# Shaping a nanobody against a RelE/ParE family toxin

The target is a RelE/ParE family toxin from a type II toxin-antitoxin system of Xanthomonadaceae. Its binding site spans the end of a helix, a largely nonpolar loop and neighbouring strands.

Target sequence: MIIGKAQEKELAAFPKSIRNQFLRSLEMVEVGLVPALEHEKLKAAGKGVIELKIKGSPAYRCMYVIRKNGDVVVLHSTRKTTEGQDRKLVGTTSERLKQLGPDR

Starting nanobody: EVQLVESGGRLVRTGGSLRLSCAASGFTFDTYRDGWFRQAPGKEREVVAAILHKLGKIWHADFVKGRFTISRDNAKNTVYLQMNSLKPEDTAVYYCAATDEDDRRRPIAYMYWGQGTQVTVSS

Co-folded model of the target and the binder:
């Protein structure tokens, strides 16, 4: 599992229980299991991007991709607010996916 | 044709230990992902542990962490579940599952399933 410095900072800003729920689901994904958290494809952010969801007030999101070599790469984690934040969420995720380079 | 056969399920007392085995029968093949699942009466089937032996990755559910250990004997194409400190809530039918597919980008689909072995933990 690959979590960059920016992505670690985003997760560290969450309450500990929220961060741990995301990390547990990502650990399941690493061994090829369906993550325990609610999830869906986030096609607008790029091919293969999956959005993990924790509902509530506030709600939280964690986006990841699985590379061809099997690496689970965390792209972006954020607290969800309004629909305007959804566009920012998608844009940040897409930008960080591009920064990974070609899927080898 | 590949078949998975679980064995080792039996009645044990609380605090006891048990080792489950899952052997592939038929043709020799090299599974990529192996897992143990369980289903208690009236409950949905749940994942207990998984192993990606080619990448050396192992996962255990939180409710069994520190008590159960998944392992694989690659020479025998056999997966084990060592179960220690058993509790009555561990009572279930235990299933092994496997796939030879290495594409982890799809939701996991275990292609091969055993018929299950009953584990009963008495008070």
């Amino acid at each position: 599992m690959i979590i960059g410095k920016a992505q670690e900072k985003e997760l560290a800003a969450f309450p500990k229980s929220i961060r741990n729920q995301f990390l547990r689901s990502l650990e399941m994904v690493e061994v090829g299991l369906v993550p325990a958290l609610e999830h869906e494809k986030l096609k607008a952010a790029g091919k293969g991007v999956i959005e993990l969801k924790i509902k509530g007030s506030p709600a939280y999101r964690c986006m990841y991709v699985i590379r061809k070599n099997g690496d689970v790469v965390v792209l972006h984690s954020t607290r969800k607010t309004t629909e305007g934040q959804d566009r920012k969420l998608v844009g940040t995720t897409s930008e960080r996916l591009k920064q990974l380079g070609p899927d080898r | 044709e590949v078949q998975l056969v679980e064995s080792g399920g039996r009645l044990v007392r609380t605090g006891g230990s048990l080792r489950l085995s899952c052997a592939a029968s038929g043709f020799t093949f090299d599974t990529y992902r192996d897992g143990w699942f369980r289903q208690a009466p009236g409950k949905e089937r749940e994942v207990v542990a998984a192993i990606l032996h080619k990448l050396g990755k192992i996962w255990h559910a939180d409710f069994v962490k520190g008590r159960f250990t998944i392992s694989r004997d690659n020479a025998k194409n056999t997966v084990y579940l060592q179960m220690n400190s058993l509790k009555p809530e561990d009572t279930a039918v235990y299933y092994c599952a496997a796939t030879d597919e290495d594409d982890r980008r799809r939701p996991i689909a275990y292609m091969y399933w055993g018929q299950g072995t009953q584990v009963t933990v008495s008070s």

Initially, the binder's Trp59 lies against the helix, its Val47, Ala50, Ile108 and Tyr110 surround target Leu33, and its Lys57 and Asp62 form salt bridges with target Glu30 and Arg24, respectively.

All structures and outcomes here are computed, with nothing measured in a laboratory. Each round alters the best design so far, the incumbent. Changed residues belong to the binder, and the partners they touch belong to the target. Numbering runs sequentially along each chain, without an antibody scheme.

## Round 1

What do Arg33Tyr, Asp102Val and Arg106Phe do together? Arg33 in CDR1 touches Gly32, while the two CDR3 residues lack steady partners.

Result: Predicted affinity falls, and the starting design stays. The variant cannot be placed reliably, so contacts offer no explanation.

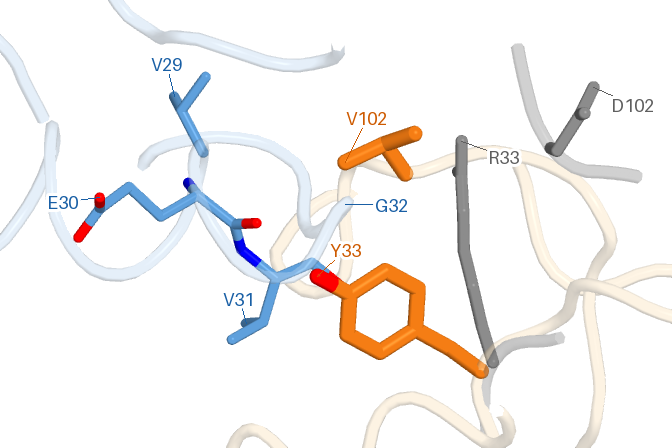
Arg33Tyr and Asp102Val overlaid on the earlier pose, with old side chains gray, new ones orange and target Val29 to Gly32 blue. Dashes in these pictures mark polar contacts in a single prediction; the text follows the consensus of the predictions, so the two can differ.

## Round 2

What if Arg33Tyr and Asp102Val come with Leu52Arg and Pro107Ile instead? Leu52 in CDR2 rests against Val31, and Pro107 in CDR3 grazes Val34.

Result: This set is expected to enhance affinity and becomes the incumbent. Tyr33 covers Val31 and Gly32, Arg52 hydrogen-bonds to the backbone of Asn69 and Gly70, and Ile107 meets Val34 and His39. Val102 has no steady partner. The longer reach and added packing may outweigh binder His60's lost hydrogen bond to Arg24, though no change is isolated.

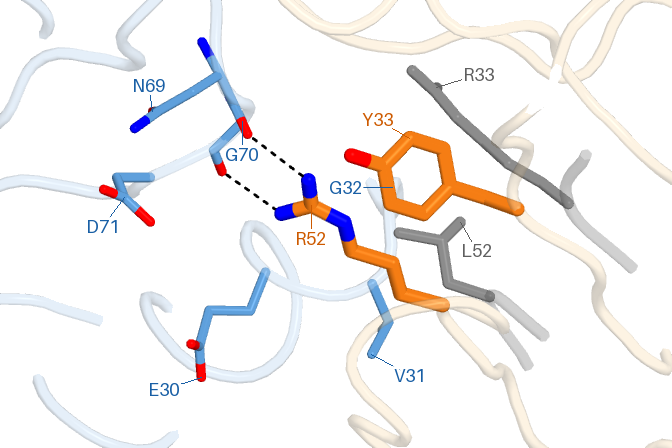
Leu52Arg and Arg33Tyr beside target Val31, Gly32, Asn69 and Gly70.

## Round 3

How do Ile51Asn, Trp59Asn and Tyr110Leu fare? In CDR2, Ile51 brushes Val31 and Trp59 covers Glu27, Met28, Val31 and Leu33. Tyr110 in CDR3 contacts Leu33 and hydrogen-bonds to Val31's backbone.

Result: The predicted effect is strongly negative, and no dependable pose emerges. Removing two aromatic rings probably leaves the target's nonpolar patch poorly covered.

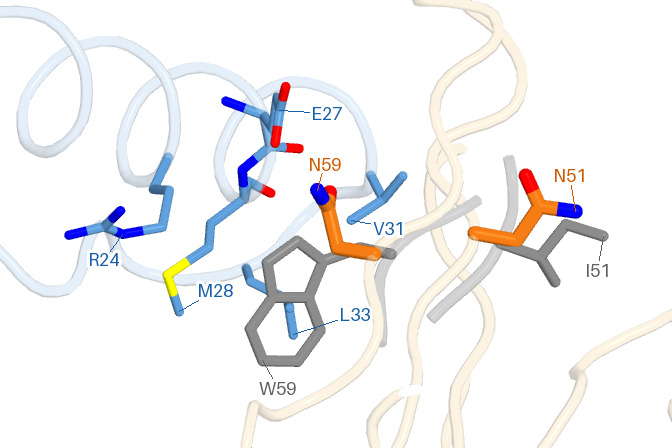
Trp59Asn and Ile51Asn overlaid on the earlier pose near target Met28, Val31 and Leu33.

## Round 4

Does Arg105Gly matter, given that this CDR3 arginine currently has no steady partner?

Result: Predicted affinity is essentially unchanged, and the incumbent keeps Arg105. Glycine just skims Ile66, and the long side chain seems dispensable here.

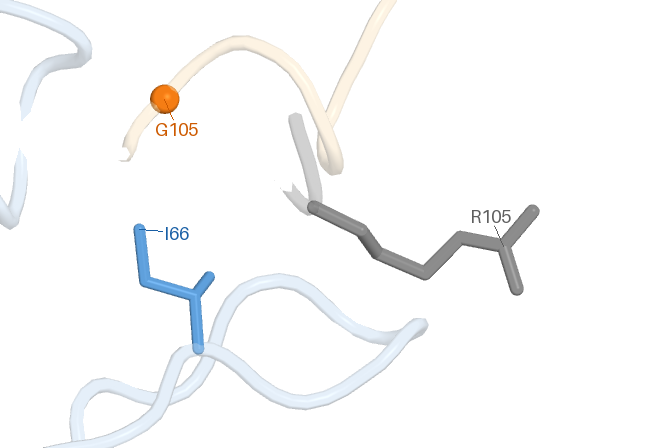
Arg105Gly near target Ile66, with the old binder overlaid on the new pose.

## Round 5

What follows from Tyr33Phe, Ala50Thr, Arg52Lys and Lys57Ser? Tyr33 touches Val31 and Gly32. In CDR2, Ala50 meets Val31 and Leu33, Arg52 bonds to Asn69 and Gly70, and Lys57 pairs with Glu30.

Result: The combination is predicted to impair binding severely, leaving its placement uncertain. Lost polar bonds or crowding at binder position 50 could be responsible.

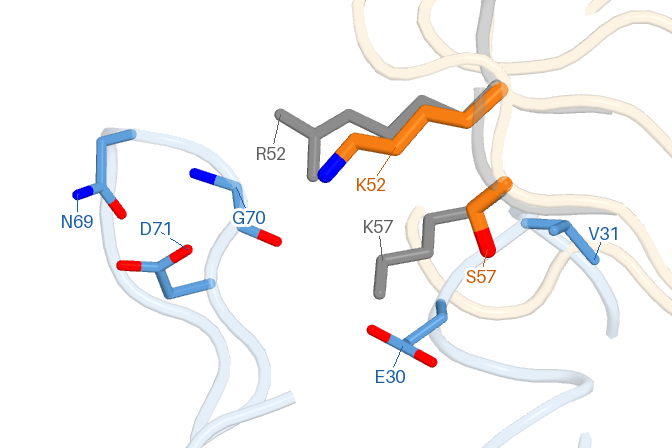
Arg52Lys and Lys57Ser overlaid on the earlier pose near target Glu30, Asn69 and Gly70.

## Round 6

What does Arg104Trp do where the CDR3 arginine leans on Ile66?

Result: Predicted affinity falls steeply, with no trustworthy pose. A rigid, bulky ring may fit poorly where a flexible, charged chain sat.

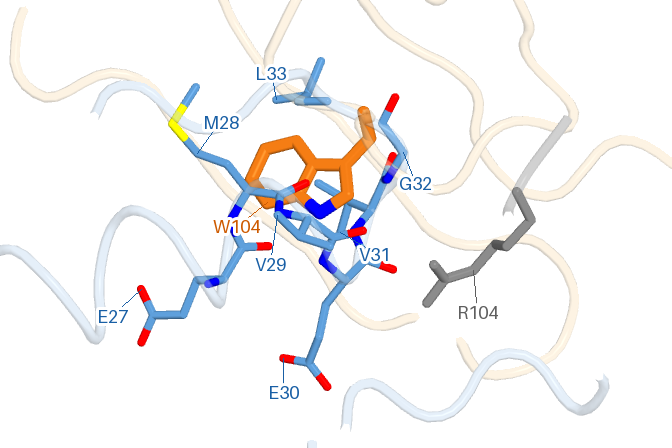
Arg104Trp overlaid on the earlier pose, with target Glu27 to Leu33.

## Round 7

How about Tyr33Asn, Ala50Thr and Arg104Glu? Tyr33 and Ala50 together cover Val31 to Leu33, while Arg104 touches Ile66.

Result: These changes are expected to reduce affinity greatly. No reliable complex separates the possible causes: a lost ring, added bulk and a reversed charge.

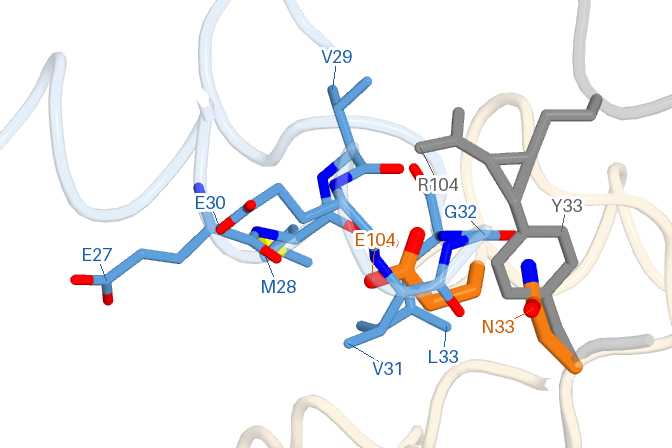
Arg104Glu and Tyr33Asn overlaid on the earlier pose, with target Glu27 to Leu33.

## Round 8

What comes of Ile58Thr, Asp103Phe and Ala109Pro? Ile58 in CDR2 grazes Val31, and the other two, in CDR3, make no lasting contact.

Result: The predicted effect is positive, and all three carry forward. None touches the target steadily, so the benefit may come through loop shape. Binder Trp59 and His60 regain Arg24, and binder Arg105 forms a salt bridge with the target's own Asp103. Binder Ile107 and Ile108 release His39 and Gly32, respectively.

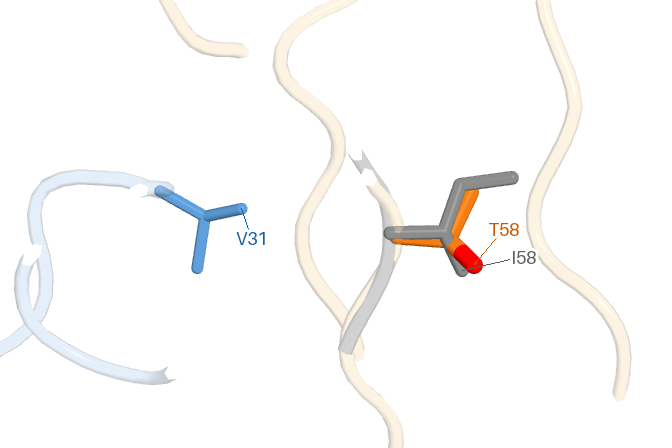
Ile58Thr beside target Val31.

## Round 9

How does CDR3 respond to Arg105Gly, Arg106Phe and Ile108Glu? Besides its salt bridge, Arg105 now lies along Ile66 to Lys68, bonding to Ile66's backbone. Arg106 has no steady partner, and Ile108 brushes Val34.

Result: Predicted affinity rises, giving a new incumbent with a shifted pose. Phe106 lies across His39, Glu40, Lys41 and Ile50. Glu108 contacts Leu33 and Val34, hydrogen-bonding to the latter's backbone. Binder Phe103 now reaches Val29 and Gly32, and binder Val102 reaches Gly70. Glycine's flexibility may help both rings settle onto the target.

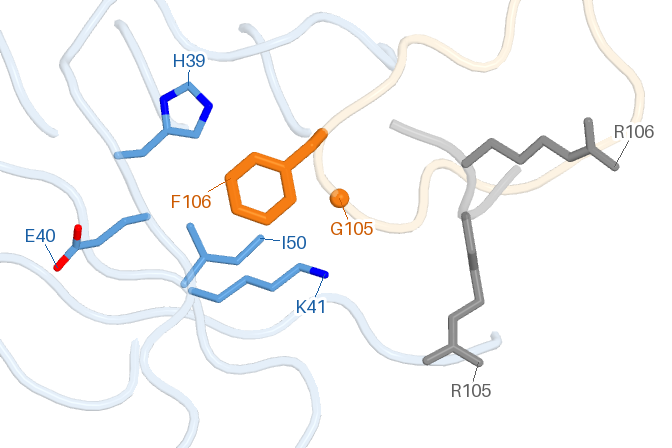
Arg105Gly and Arg106Phe near target His39 to Lys41 and Ile50, with the old binder overlaid on the new pose.

## Round 10

What does Arg104Tyr do, now that the arginine rests against Lys68?

Result: It is predicted to impair binding and is dropped. Tyrosine only grazes Ile66, while binder Trp59 and His60 lose Arg24. As with tryptophan, a ring here may disturb how the whole binder sits.

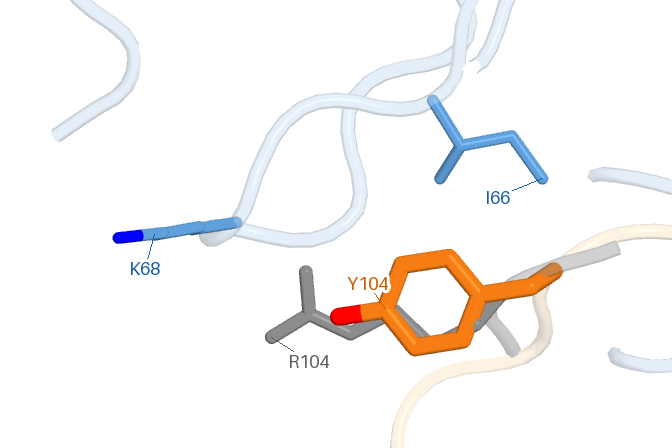
Arg104Tyr beside target Ile66 and Lys68.

## Round 11

What happens with Lys57His, Thr58Tyr, Phe103Leu and Pro109Tyr? Lys57 touches Glu30, Thr58 skims Val31 and Pro109 meets Gly32. Phe103 nestles among Val29, Gly32, Leu33, Val34 and Ile66.

Result: Predicted affinity falls sharply, and the pose is unresolved. Leucine may underfill the ring's space, or the tyrosines may crowd the interface.

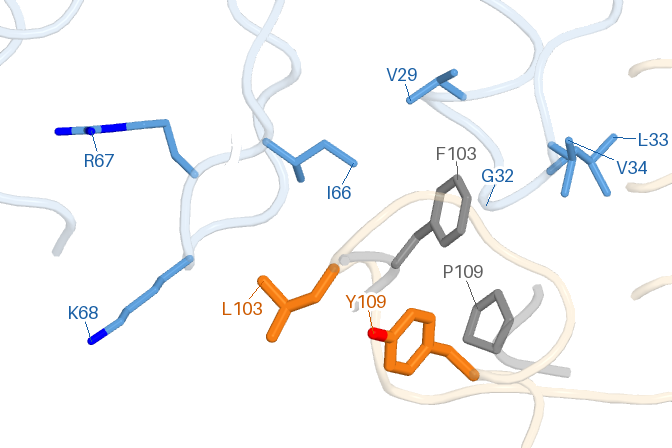
Phe103Leu and Pro109Tyr near target Val29, Gly32, Val34 and Ile66.

## Round 12

What if Lys54Ser in CDR2 and Asp100Thr in CDR3 accompany Arg104Tyr? Only Arg104 has a steady partner, Lys68.

Result: The predicted effect is negative. Tyr104 keeps that contact and the other two gain none, but binder Glu108 stops packing against Leu33 and Val34. Given round 10, tyrosine is the likeliest cause.

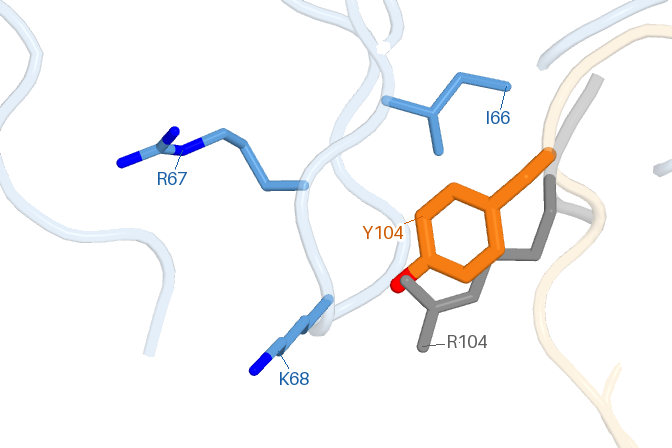
Arg104Tyr beside target Ile66, Arg67 and Lys68.

## Round 13

How does Ala50Tyr play out where alanine's methyl group meets Val31 and Leu33?

Result: It is expected to reduce affinity markedly, and no credible pose remains. This spot probably has room for only a small side chain, consistent with both sets containing Ala50Thr.

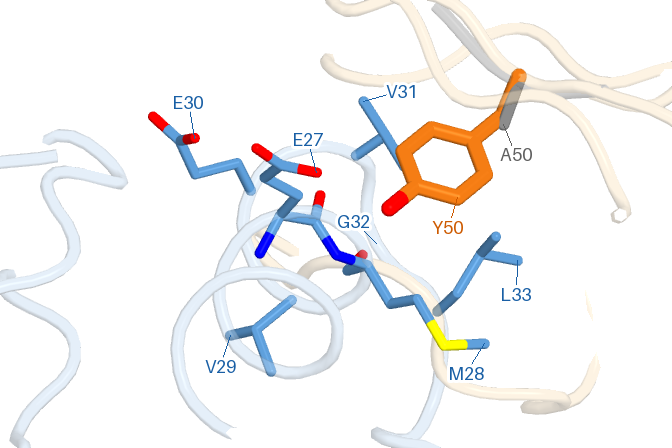
Ala50Tyr overlaid on the earlier pose, with target Glu27 to Leu33.

## Round 14

What about Tyr33Phe, Phe103Tyr and Tyr110Asn? Tyr33 covers Val31 and Gly32, Phe103 fills its nonpolar niche, and Tyr110 touches Gly32 and bonds to Val31's backbone.

Result: Predicted affinity falls a long way. Phe33 shifts to Gly32 and Leu33, Tyr103 retains only Val34, and Asn110 disengages. The niche may disfavor a hydroxyl, though losing binder Tyr110 could matter as much.

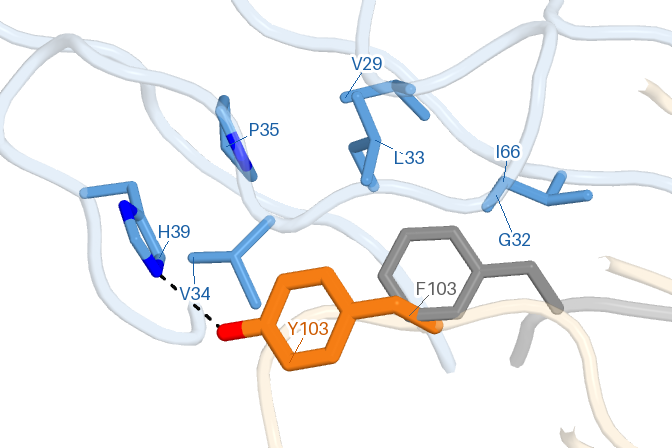
Phe103Tyr with target Val29, Gly32 to Pro35 and Ile66.

## Round 15

What is the effect of Trp59Gln, where tryptophan spans Arg24, Glu27, Met28, Val31 and Leu33?

Result: This single change is predicted to impair binding badly. Glutamine keeps the middle three contacts but loses Arg24 and Leu33. A broad ring appears necessary to bridge helix and loop.

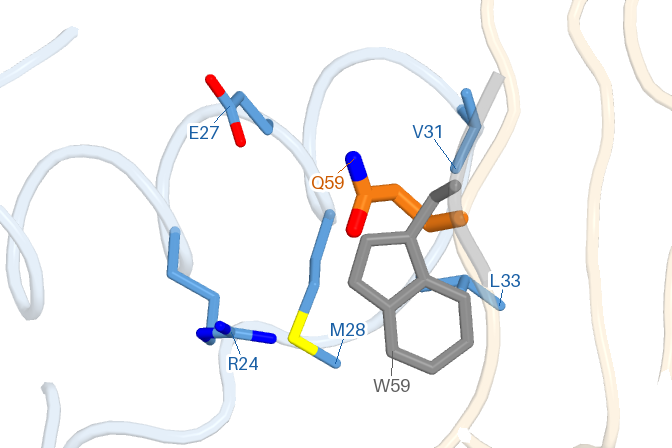
Trp59Gln against target Arg24, Glu27, Met28, Val31 and Leu33.

## Round 16

Where do Arg52Glu, Lys57Ile, Phe103Asn and Gly105Ile lead? Arg52 bonds to Asn69 and Gly70, Lys57 touches Glu30, Phe103 occupies its niche, and Gly105 skims Ile50 and Ile66.

Result: The predicted effect is heavily negative, with no settled pose. Removing positive charges near target Glu30 and Asp71 plausibly hurts, as might putting a polar amide among nonpolar residues.

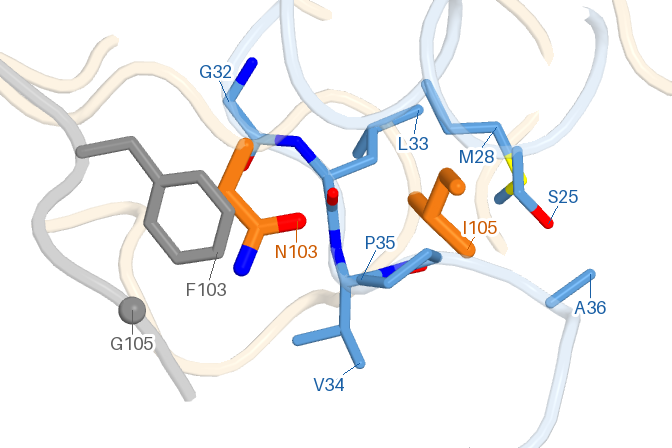
Phe103Asn and Gly105Ile overlaid on the earlier pose, with target Met28 and Gly32 to Ala36.

## Round 17

What do Ile51Leu, Val102Ala and Glu108Gly bring? Ile51 brushes Val31, Val102 touches Gly70, and Glu108 holds Leu33 and Val34.

Result: Together they are expected to reduce affinity substantially. Leu51 and Ala102 lack steady partners, Gly108 merely grazes Val34, and binder Phe103 loses Val29 and Val34. Trimming its neighbours may loosen that ring's seating.

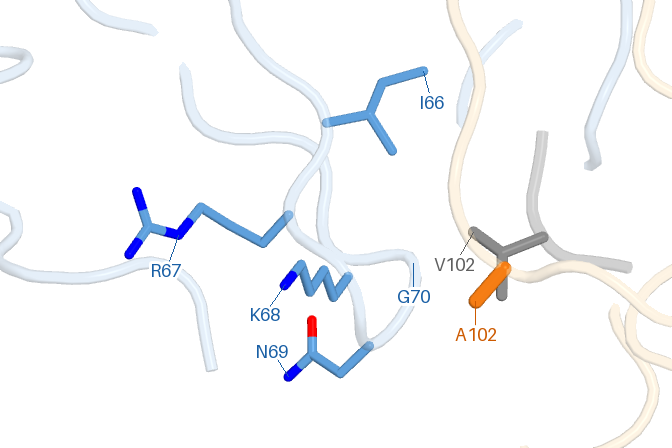
Val102Ala near target Ile66 to Gly70.

## Round 18

Does Leu55Thr matter at a CDR2 position with no steady partner?

Result: It is predicted to improve binding and is kept. Thr55 makes no steady contact either, but nearby binder Arg52 gains a salt bridge with Asp71, suggesting an indirect adjustment of the loop.

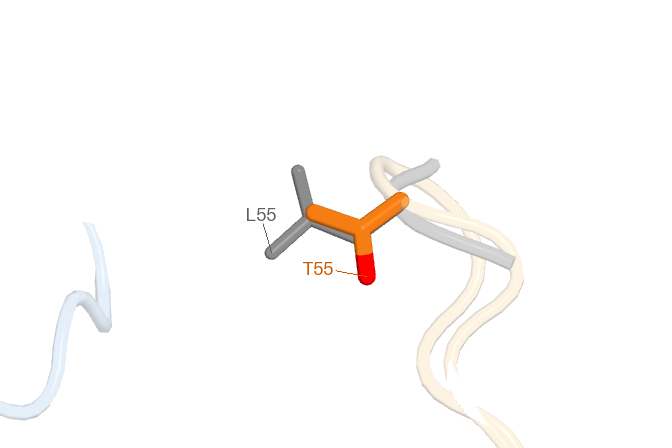
Leu55Thr, with no target residue close enough to draw.

## Round 19

How do Thr31Ile in CDR1, Asp100Thr and Arg104Tyr combine? The first two positions lack steady contacts, and Arg104 lightly touches Ile50, Ile66 and Lys68.

Result: Predicted affinity falls steeply. Ile31 and Thr100 gain no partners, and Tyr104 skims Ile66 and Lys68. Binder Glu108 loses its bond to Val34 and binder Tyr110 leaves Gly32, perhaps because CDR3 is distorted.

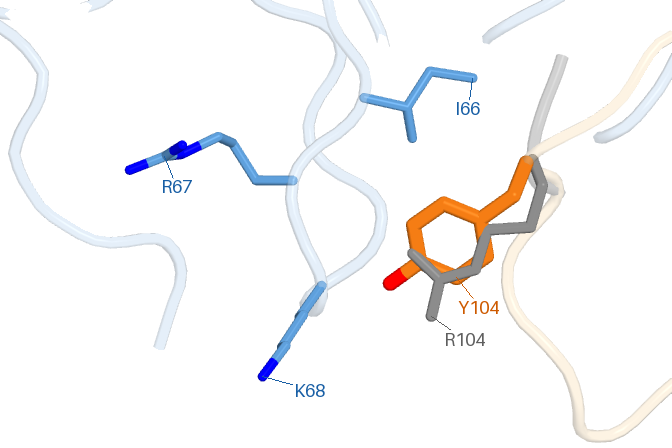
Arg104Tyr near target Ile66 to Lys68.

## Which design comes out ahead?

The round 18 design is best, with predicted binding far better than the start's. It carries Arg33Tyr, Leu52Arg, Leu55Thr, Ile58Thr, Asp102Val, Asp103Phe, Arg105Gly, Arg106Phe, Pro107Ile, Ile108Glu and Ala109Pro.

Final sequence: EVQLVESGGRLVRTGGSLRLSCAASGFTFDTYYDGWFRQAPGKEREVVAAIRHKTGKTWHADFVKGRFTISRDNAKNTVYLQMNSLKPEDTAVYYCAATDEVFRGFIEPYMYWGQGTQVTVSS

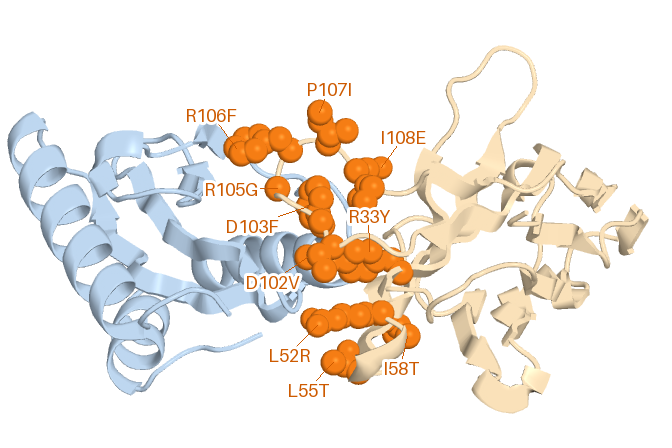
The final complex, with the target pale blue, the binder pale orange and side chains that differ from the start as orange spheres.

## What does this target want from a binder?

The predictions favor enclosing target Val31 to Val34 with binder aromatics: Trp59 most clearly, plus Tyr33, Phe103 and Tyr110, around a small Ala50. Binder Phe106 extends this cover onto the strands.

They also favor polar anchors around that core: binder Arg52 to target Asn69 through Asp71, binder Glu108 to the target's Val34 backbone, and binder His60 and Asp62 to target Arg24. Support for these comes from modelled contacts and grouped changes.

The predictions argue against bulk at binder position 50, small polar replacements for Trp59, aromatic rings in place of Arg104, and trimming Val102 and Glu108 together. Positions without direct contacts, such as binder Thr55, also deserve attention, since they may help seat the residues that carry the interface.